Antibody design against the bacterial DNA mismatch repair protein MutT

MutT target sequence: MEFRQTQNNTVQYAAAGGVVVRGGRVLVLRRPSKGEVRLPKGHIEPGESPDETALRETEEESGYGAADIESALGSQMVEFDHKGKHYIRTEHYFLMSLPDTPEVNTPRGEDQFLPDWLPWEEALSQLTFEAEREWVRRARRVIG

Starting antibody Fv, numbered sequentially along each chain: VH: EVQLVESGGGLIQPGGSLRLSCVVSGFTFSYYQMSWIRQAPGKGLEWVSVIRNSGRTYYADSVKGRFTISRDSSQNTLYLQMNSLRAEDTAVYYCARGFVLNGAWGQGTLVTVSS VL: DIQMTQSPSPLSASVGDRVTITCQASQDILVVVNWYQQKPGKAPKLLIHDASKLEAGVPSRFSGSGSGTDFTFTISSLQPEDIATYYCQQNVRLRYTFGGGTKVEIK

This is the structural model for those sequences.
Amino acid sequence: MEFRQTQNNTVQYAAAGGVVVRGGRVLVLRRPSKGEVRLPKGHIEPGESPDETALRETEEESGYGAADIESALGSQMVEFDHKGKHYIRTEHYFLMSLPDTPEVNTPRGEDQFLPDWLPWEEALSQLTFEAEREWVRRARRVIG
Amino acid sequence: EVQLVESGGGLIQPGGSLRLSCVVSGFTFSYYQMSWIRQAPGKGLEWVSVIRNSGRTYYADSVKGRFTISRDSSQNTLYLQMNSLRAEDTAVYYCARGFVLNGAWGQGTLVTVSS
Amino acid sequence: DIQMTQSPSPLSASVGDRVTITCQASQDILVVVNWYQQKPGKAPKLLIHDASKLEAGVPSRFSGSGSGTDFTFTISSLQPEDIATYYCQQNVRLRYTFGGGTKVEIK
Repeated sequence: MEFRQTQNNTVQYAAAGGVVVRGGRVLVLRRPSKGEVRLPKGHIEPGESPDETALRETEEESGYGAADIESALGSQMVEFDHKGKHYIRTEHYFLMSLPDTPEVNTPRGEDQFLPDWLPWEEALSQLTFEAEREWVRRARRVIG
Repeated sequence: EVQLVESGGGLIQPGGSLRLSCVVSGFTFSYYQMSWIRQAPGKGLEWVSVIRNSGRTYYADSVKGRFTISRDSSQNTLYLQMNSLRAEDTAVYYCARGFVLNGAWGQGTLVTVSS
Repeated sequence: DIQMTQSPSPLSASVGDRVTITCQASQDILVVVNWYQQKPGKAPKLLIHDASKLEAGVPSRFSGSGSGTDFTFTISSLQPEDIATYYCQQNVRLRYTFGGGTKVEIK
């Protein structure tokens, strides 16, 4: 996990994730402990490029490996406060695909994520965070 | 340190074959799709081929059926097998890592196809 | 495939001039455009990703803008070391495509 701190109690870091599609549906991760619905995402580790991170975090959090990246979706800067610190996160997202019969492994992440496959409109309505809804909108634009 | 080093270029007659290699280090090879991009002398950049994490391959129309991209993860090496070479295949060939093509590029290897 | 139409090519300007290069995509590519600088005998170097985001170490005289299908790359005050060929490239879909290039020369 890589963090870049600044002198003004501001923490900067980078993350990458995916809008993963299969059969016209979008992968979401339900986190019952927080009542959240999320896209796969995680911190960019030292030496990783954003595309490597997106693939690794998708597999760790959902159990779906061997995804292909179909498109870059760009980056967004997300700012938030947490426990007295100001965070600036740069997120890189990718449109990713799985084959019709994907290989599914046991998720390895520490969080209790429950993967689910939703139609586009349900993903947009159920995702907890606006930044992630925007990633899904971008993915839909690319697919057309 | 991320490094990509191309080799295997040279002078070849039309109809001949060459295999280009790109040896990589400094990253986990299996996590990245890999591409070949070429540039004819005095011309612009042209994407040639990609091999994806899944093993799926894609080719520009100009080389489809003649070129084959492959990789050997145990040797950290990307290959481009070029058959039925034509004069218009004369170019510097670059390998590039990842979906963001500029994440890392090699320095290129020159292929010259002439009689 | 997504066609990238780049103009002008070539371009001559004086030191200190503002230089503008445009790139038009044949379909919507969001903001997912890269701009590269290539000097003779060298591999291309990324200057800008996602239409407007400067790479580390790139001088602030370089900038980019645009979204959708129309994109602009600008050198606010041309310097002698900026003599190079500049390419746009879409990074939205495989089969990546490049603009035809703009060779920038000093008058």

All structures and outcomes here are model predictions, and none has been checked by experiment.

Q: Heavy-chain Tyr32 hydrogen-bonds to target Ser49 and Glu52, heavy-chain Gln33 grazes target Ile69, and light-chain Val92 contacts target Ser71 and Val142. What follows from heavy-chain tyrosine 32 to alanine and glutamine 33 to tyrosine, with light-chain valine 92 to leucine?

A: The modelled interface improves, making this the working design. Heavy-chain Ala32 gives up the hydrogen bonds, but heavy-chain Tyr33 packs against target Leu55 and Ile69 and bonds to the latter's backbone. Light-chain Leu92 keeps valine's contacts. Covering that hydrophobic patch may help, though no edit is isolated.

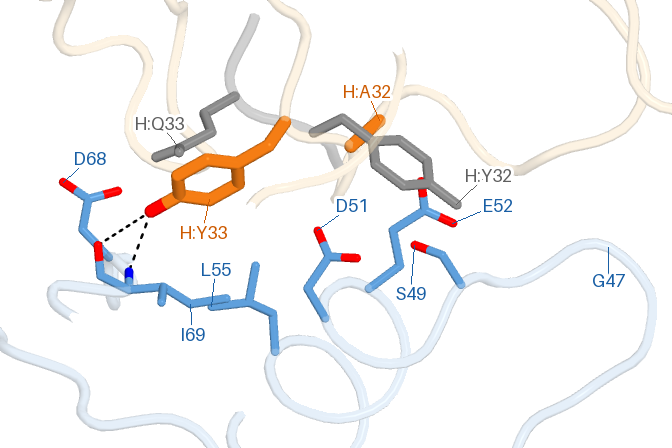
Heavy-chain tyrosine 32 to alanine and glutamine 33 to tyrosine near target Glu52, Leu55 and Ile69, with old side chains gray, new ones orange and target residues blue. Dashes in these pictures mark polar contacts in a single prediction; the text goes by what most predictions agree on, which may be fewer bonds.

Q: Heavy-chain Arg97 binds target Gly47 and Glu52, while heavy-chain Phe99 lies against target Asp51, Ile69 through Ala72, and Phe94, a patch heavy-chain Val100 skims. What about arginine 97 to leucine, phenylalanine 99 to glutamate and valine 100 to leucine?

A: Computed binding goes down sharply. Heavy-chain Leu100 reaches the patch, but Leu97 loses contact and Glu99 retains only target Ile69. A carboxylate probably suits neither this greasy surface nor nearby target Asp51.

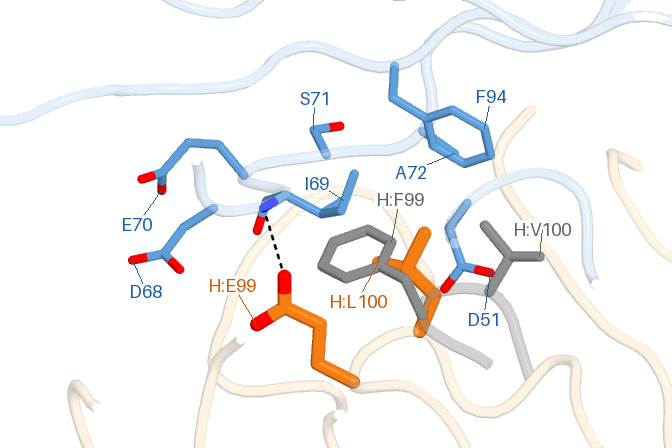
Heavy-chain phenylalanine 99 to glutamate and valine 100 to leucine near target Asp51, Ile69 and Phe94.

Q: Heavy-chain Phe27 brushes target Gly47 and Glu52, and light-chain Leu30 rests on target Arg141 and Val142. How do phenylalanine 27 to tyrosine and leucine 30 to isoleucine fare?

A: Predicted binding holds level, and the working design stays. Heavy-chain Tyr27 meets target Glu52 and light-chain Ile30 keeps leucine's partners, as suits conservative swaps.

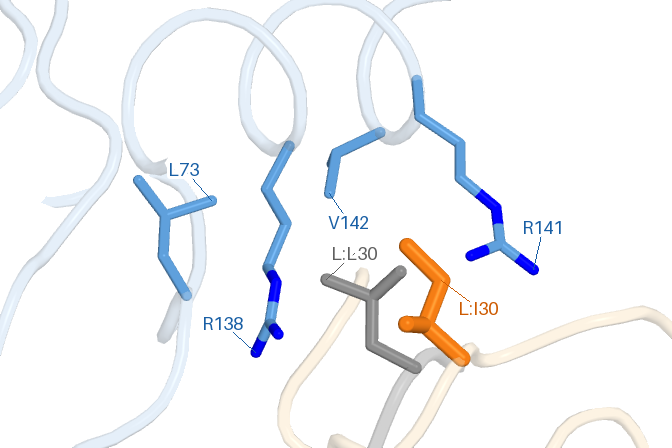
Light-chain leucine 30 to isoleucine near target Arg141 and Val142.

Q: Heavy-chain Ser54 hydrogen-bonds to target Asp68. What happens with serine 54 to arginine, plus leucine 30 to tyrosine at the light-chain contact with target Arg141 and Val142?

A: The modelled interaction is about as strong, and neither edit is kept. Heavy-chain Arg54 pairs with target Glu59, and light-chain Tyr30 bonds to target Arg138. The new contacts seem merely to replace the old.

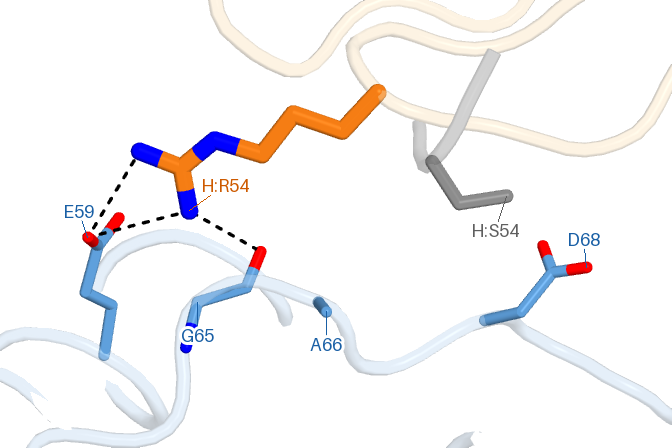
Heavy-chain serine 54 to arginine near target Glu59, Gly65 and Asp68.

Q: Heavy-chain Val100 skims target Ala72 and Phe94, and light-chain Val31 has no steady partner. What do valine 100 to serine and valine 31 to glutamine do?

A: The pair is predicted to stabilize the complex and joins the working design. Heavy-chain Ser100 still only skims, light-chain Gln31 grazes target Arg138, and light-chain Leu30 gains target Leu73. These modest changes do not clearly explain the gain.

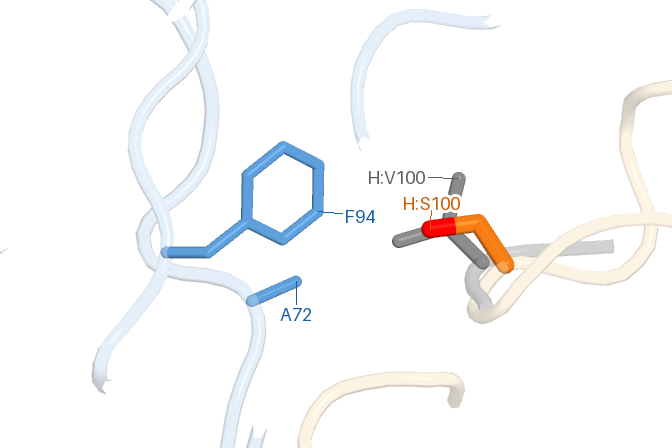
Heavy-chain valine 100 to serine near target Ala72 and Phe94.

Q: Heavy-chain Tyr31 lies along target Glu52, Leu55 and Arg56 and hydrogen-bonds to Glu59, while heavy-chain Asn102 brushes target Pro50 and Asp51. What comes of tyrosine 31 to phenylalanine and asparagine 102 to leucine?

A: This design is expected to be a weaker binder and is dropped. Heavy-chain Phe31 keeps only target Glu52, and heavy-chain Leu102 loses touch. The missing hydroxyl may have anchored the ring along the target helix.

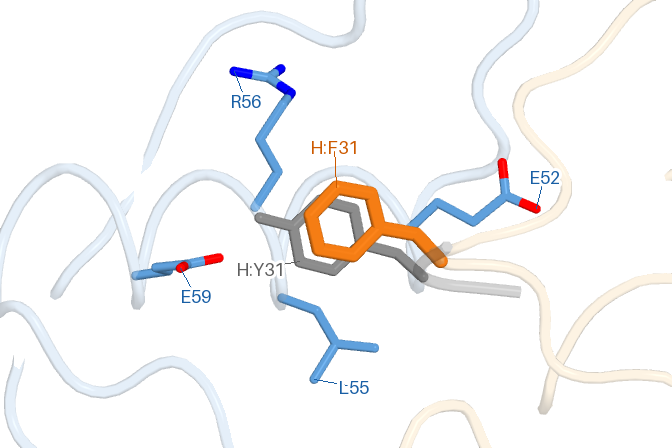
Heavy-chain tyrosine 31 to phenylalanine near target Glu52, Leu55 and Glu59.

Q: Light-chain Leu30 covers target Leu73, Arg141 and Val142, light-chain Asp50 contacts target Gly74 and Ser75, and heavy-chain Ser100 is peripheral. What about leucine 30 to serine, aspartate 50 to histidine and serine 100 to glutamine?

A: Computed binding barely moves, and the working design stands. None of the new residues holds a steady contact. Heavy-chain Asn53 gains bonds to target Gly65 and Asp68, but the contacts leave this tolerance largely unexplained.

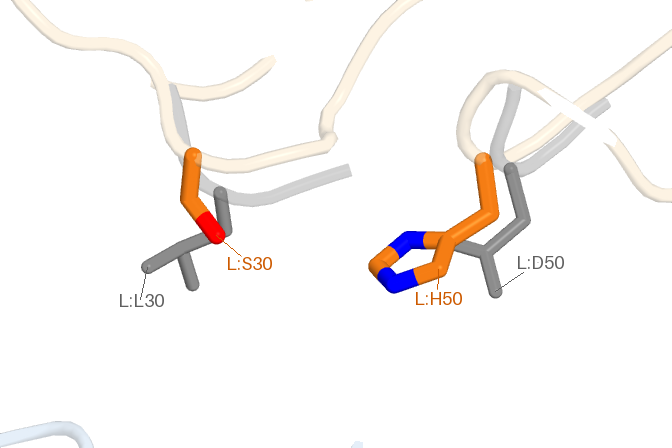
Light-chain leucine 30 to serine and aspartate 50 to histidine, with the old binder laid onto the new pose and no target residue near enough to draw.

Q: Heavy-chain Arg97 forms a salt bridge with target Glu52, light-chain Leu92 binds target Ser71 and Ala72 through its backbone, and light-chain Leu30 covers target Leu73, Arg141 and Val142. How do arginine 97 to serine, leucine 92 to arginine and leucine 30 to isoleucine fare?

A: The modelled interface deteriorates badly. Heavy-chain Ser97 loses contact, and light-chain Arg92 loses the backbone bonds. Light-chain Ile30 misses target Leu73 but was tolerated earlier, so the other edits are likelier causes.

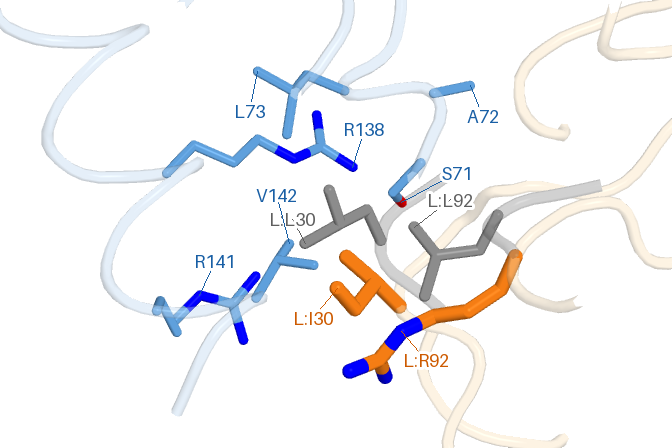
Light-chain leucine 92 to arginine and leucine 30 to isoleucine near target Ser71, Ala72 and Val142.

Q: Heavy-chain Asn53 contacts target Leu55 and Ala67, while light-chain Lys53 and Asn91 graze target Ser75 and Ala72, respectively. What follows from heavy-chain asparagine 53 to serine, with light-chain lysine 53 to asparagine and asparagine 91 to glycine?

A: The modelled interaction gets stronger, and all three edits enter the working design. Heavy-chain Ser53 and light-chain Gly91 touch only lightly. Light-chain Asn53 bonds to target Ser75, and light-chain Gln31 and Leu30 engage target Arg138. Smaller side chains may let the light chain settle better.

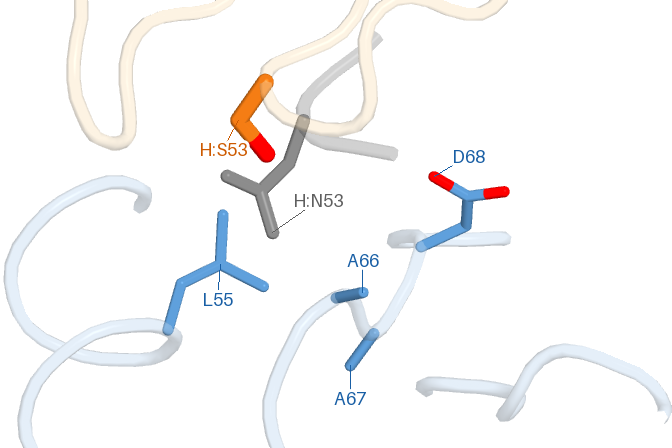
Heavy-chain asparagine 53 to serine near target Leu55 and Ala67.

Q: Heavy-chain Arg56 pairs with target Asp68, heavy-chain Gly98 sits by target Asp51, and light-chain Arg93 leans on target Ser71. What do arginine 56 to tyrosine, glycine 98 to alanine and arginine 93 to tyrosine do?

A: They are predicted to destabilize the complex and are discarded. Light-chain Tyr93 adds target Val142, but heavy-chain Tyr56 loses the salt bridge and heavy-chain Phe99 its backbone bond to target Asp51. Heavy-chain Ala98 may disturb that loop.

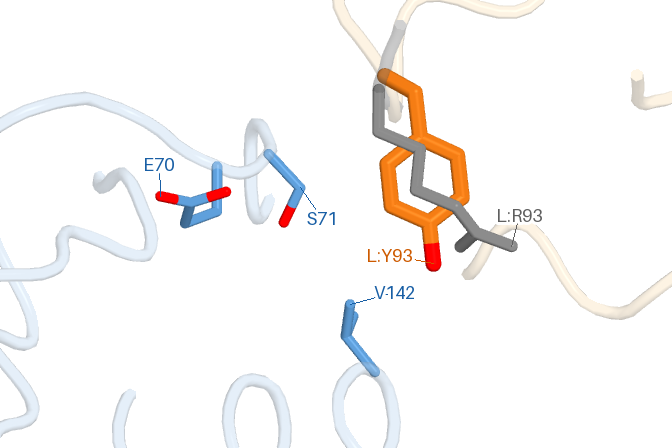
Light-chain arginine 93 to tyrosine near target Ser71 and Val142.

Q: Heavy-chain Ser54 bonds to target Asp68, light-chain Asp50 bonds to target Ser75, and light-chain Leu30 spans target Leu73, Arg138, Arg141 and Val142. What about serine 54 to lysine, aspartate 50 to glutamate and leucine 30 to tyrosine?

A: Computed binding goes down, so the working design stays. Light-chain Glu50 keeps target Ser75, but heavy-chain Lys54 forms no bond, light-chain Tyr30 covers less, and light-chain Asp28 loses target Arg141. Similar edits at 54 and 30 were neutral earlier, so the combination may matter.

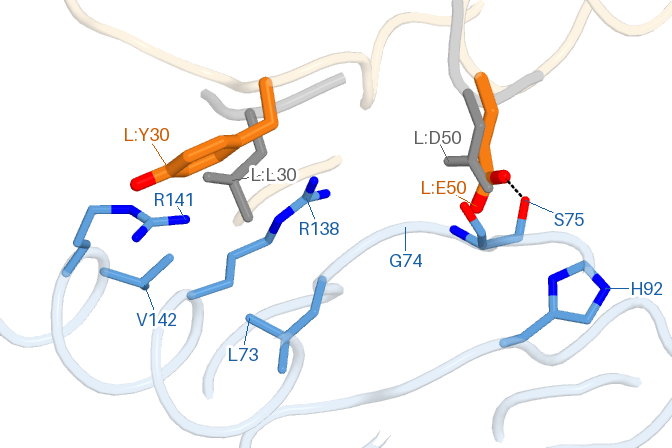
Light-chain leucine 30 to tyrosine and aspartate 50 to glutamate near target Ser75, Arg138 and Val142.

Q: Heavy-chain Tyr33 covers target Leu55 and Ile69, and heavy-chain Arg97 binds target Gly47 and Glu52. What comes of tyrosine 33 to glutamine and arginine 97 to lysine?

A: Predicted binding is essentially unchanged, and neither edit is adopted. Heavy-chain Lys97, also positive, preserves arginine's bonds. Heavy-chain Gln33 only grazes target Asp51, so the tyrosine appears dispensable here.

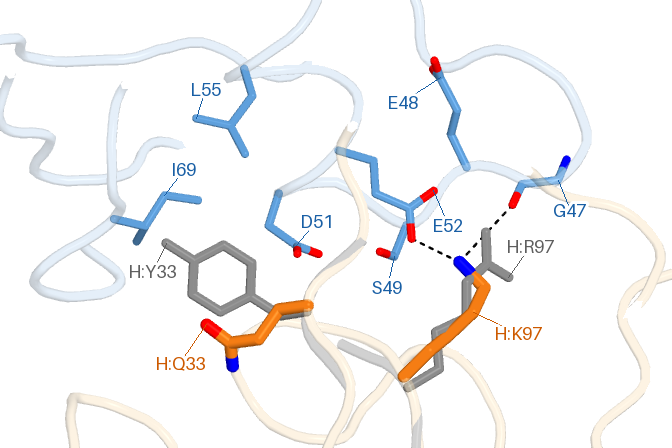
Heavy-chain arginine 97 to lysine and tyrosine 33 to glutamine near target Gly47, Glu52 and Ile69.

Q: Heavy-chain Phe27 brushes target Gly47 and Glu52, the partners of heavy-chain Arg97. What happens with phenylalanine 27 to aspartate and arginine 97 to glycine?

A: The modelled interface is about as good, and the working design remains. Both new residues lack steady contacts and heavy-chain Tyr31 loses its packing, but heavy-chain Phe29 settles onto target Gly47 through Ser49. This rearrangement may offset the lost salt bridge.

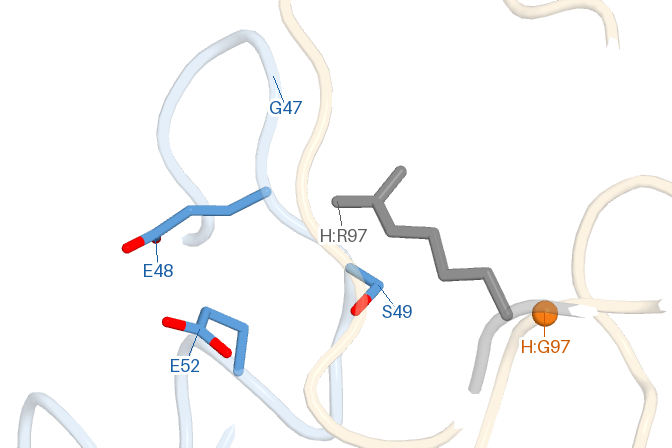
Heavy-chain arginine 97 to glycine near target Gly47 and Glu52.

Q: In the light chain, Leu30 spans target Leu73 and the helix around Arg141, Asp50 contacts target Gly74 and Ser75, and Arg93 leans on target Ser71. How do leucine 30 to serine, aspartate 50 to tyrosine and arginine 93 to leucine fare?

A: A far weaker binder is expected. The model cannot place the antibody reliably, so new contacts are unknown. Light-chain Ser30 was tolerated before, which points tentatively to the other edits or the combination.

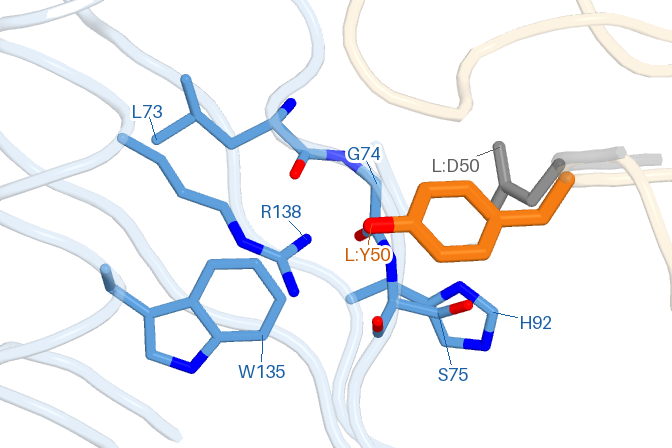
Light-chain aspartate 50 to tyrosine, laid onto the earlier design's pose near target Gly74, Ser75 and Trp135.

Q: Heavy-chain Arg97 pairs with target Glu52, heavy-chain Ser100 skims target Ala72, and light-chain Leu30 packs around target Arg138 and Arg141. What about arginine 97 to threonine, serine 100 to valine and leucine 30 to glutamate?

A: The modelled interaction gets much weaker. Light-chain Glu30 pairs with both target arginines, but light-chain Asp28 and Gln31 lose their bonds to them. Heavy-chain Val100 still skims, and heavy-chain Thr97 loses contact, apparently without the compensation seen with glycine.

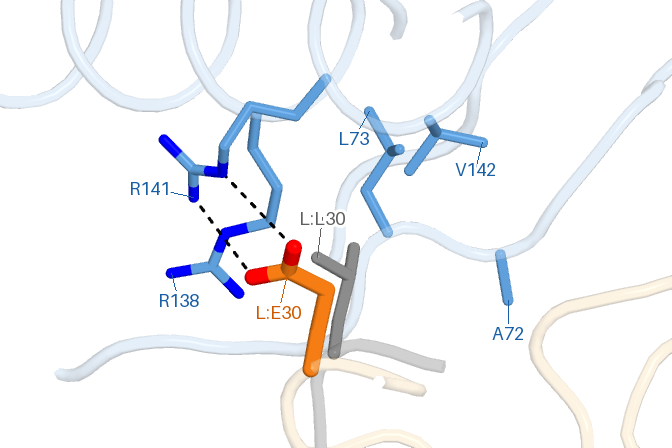
Light-chain leucine 30 to glutamate near target Arg138 and Arg141.

Q: In the heavy chain, Arg97 binds target Gly47 and Glu52, Gly98 sits by target Asp51, and Ser100 skims target Ala72. What do arginine 97 to lysine, glycine 98 to arginine and serine 100 to arginine do?

A: They are predicted to destabilize the complex greatly. Heavy-chain Lys97 keeps the salt bridge alone, and neither new arginine forms one. Since lysine was tolerated earlier, bulk and clustered charge beside heavy-chain Phe99 are plausible causes.

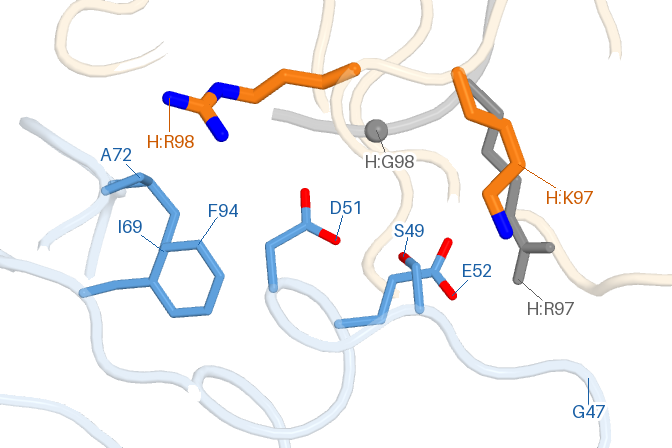
Heavy-chain arginine 97 to lysine and glycine 98 to arginine near target Asp51 and Glu52.

Q: Heavy-chain Gly98 sits by target Asp51, light-chain Asp28 pairs with target Arg141, and light-chain Leu92 binds target Ser71 and Ala72. What follows from glycine 98 to leucine, aspartate 28 to alanine and leucine 92 to glutamate?

A: Computed binding drops steeply. Light-chain Ala28 loses the salt bridge, and light-chain Glu92 keeps only target Ala72. Beside heavy-chain Leu98, Phe99 again loses its bond to target Asp51, suggesting the loop needs glycine.

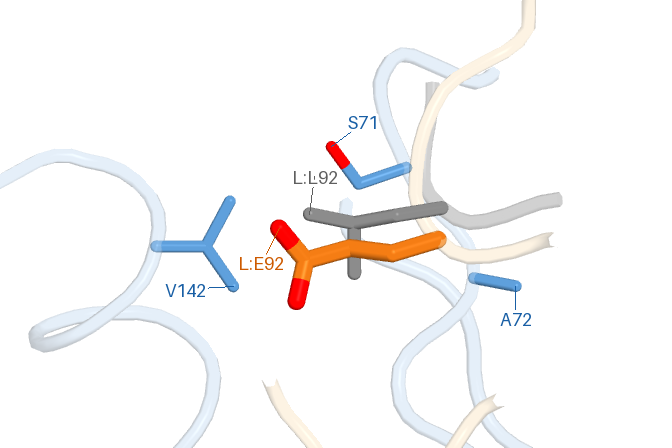
Light-chain leucine 92 to glutamate near target Ser71, Ala72 and Val142.

The best design is the working design from the ninth question, expected to be a much stronger binder than the start, with a confidently modelled interface. It carries heavy-chain Ala32, Tyr33, Ser53 and Ser100, and light-chain Gln31, Asn53, Gly91 and Leu92.

Final sequence: VH: EVQLVESGGGLIQPGGSLRLSCVVSGFTFSYAYMSWIRQAPGKGLEWVSVIRSSGRTYYADSVKGRFTISRDSSQNTLYLQMNSLRAEDTAVYYCARGFSLNGAWGQGTLVTVSS VL: DIQMTQSPSPLSASVGDRVTITCQASQDILQVVNWYQQKPGKAPKLLIHDASNLEAGVPSRFSGSGSGTDFTFTISSLQPEDIATYYCQQGLRLRYTFGGGTKVEIK

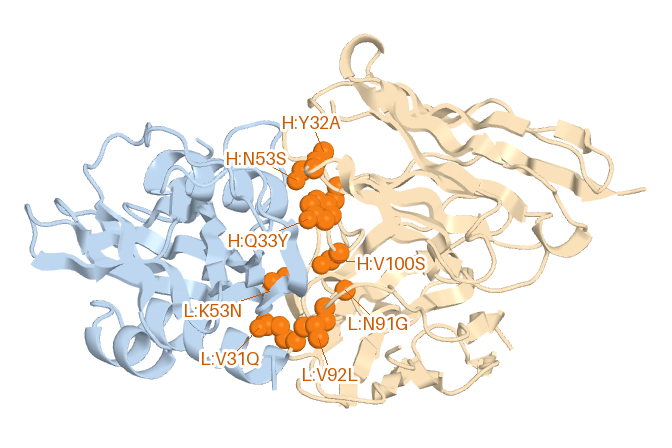
The whole final complex, with the target pale blue, the binder pale orange and side chains differing from the start as orange spheres.

The predictions favor an aromatic heavy-chain Phe99 on target Ile69, Ala72 and Phe94, flanked by Gly98 and a small polar residue at 100. On the target's acidic side, they favor heavy-chain Tyr31 with its hydroxyl at Glu59, and heavy-chain Ser54 and Arg56 at Asp68. Arginine or lysine at heavy-chain 97 suits target Glu52, although glycine is tolerated alongside a rearrangement.

In the light chain, they favor Leu92 along the target strand at Ser71 and Ala72, short polar residues at 50 and 53 facing target Ser75, and Asp28, Leu30 and Gln31 around target Arg138 and Arg141. Because edits come in groups, these preferences are inferences. The predictions argue against enlarging heavy-chain Gly98, placing charge at heavy-chain 99 or light-chain 92, and adding salt bridges that merely take over a neighbor's partner.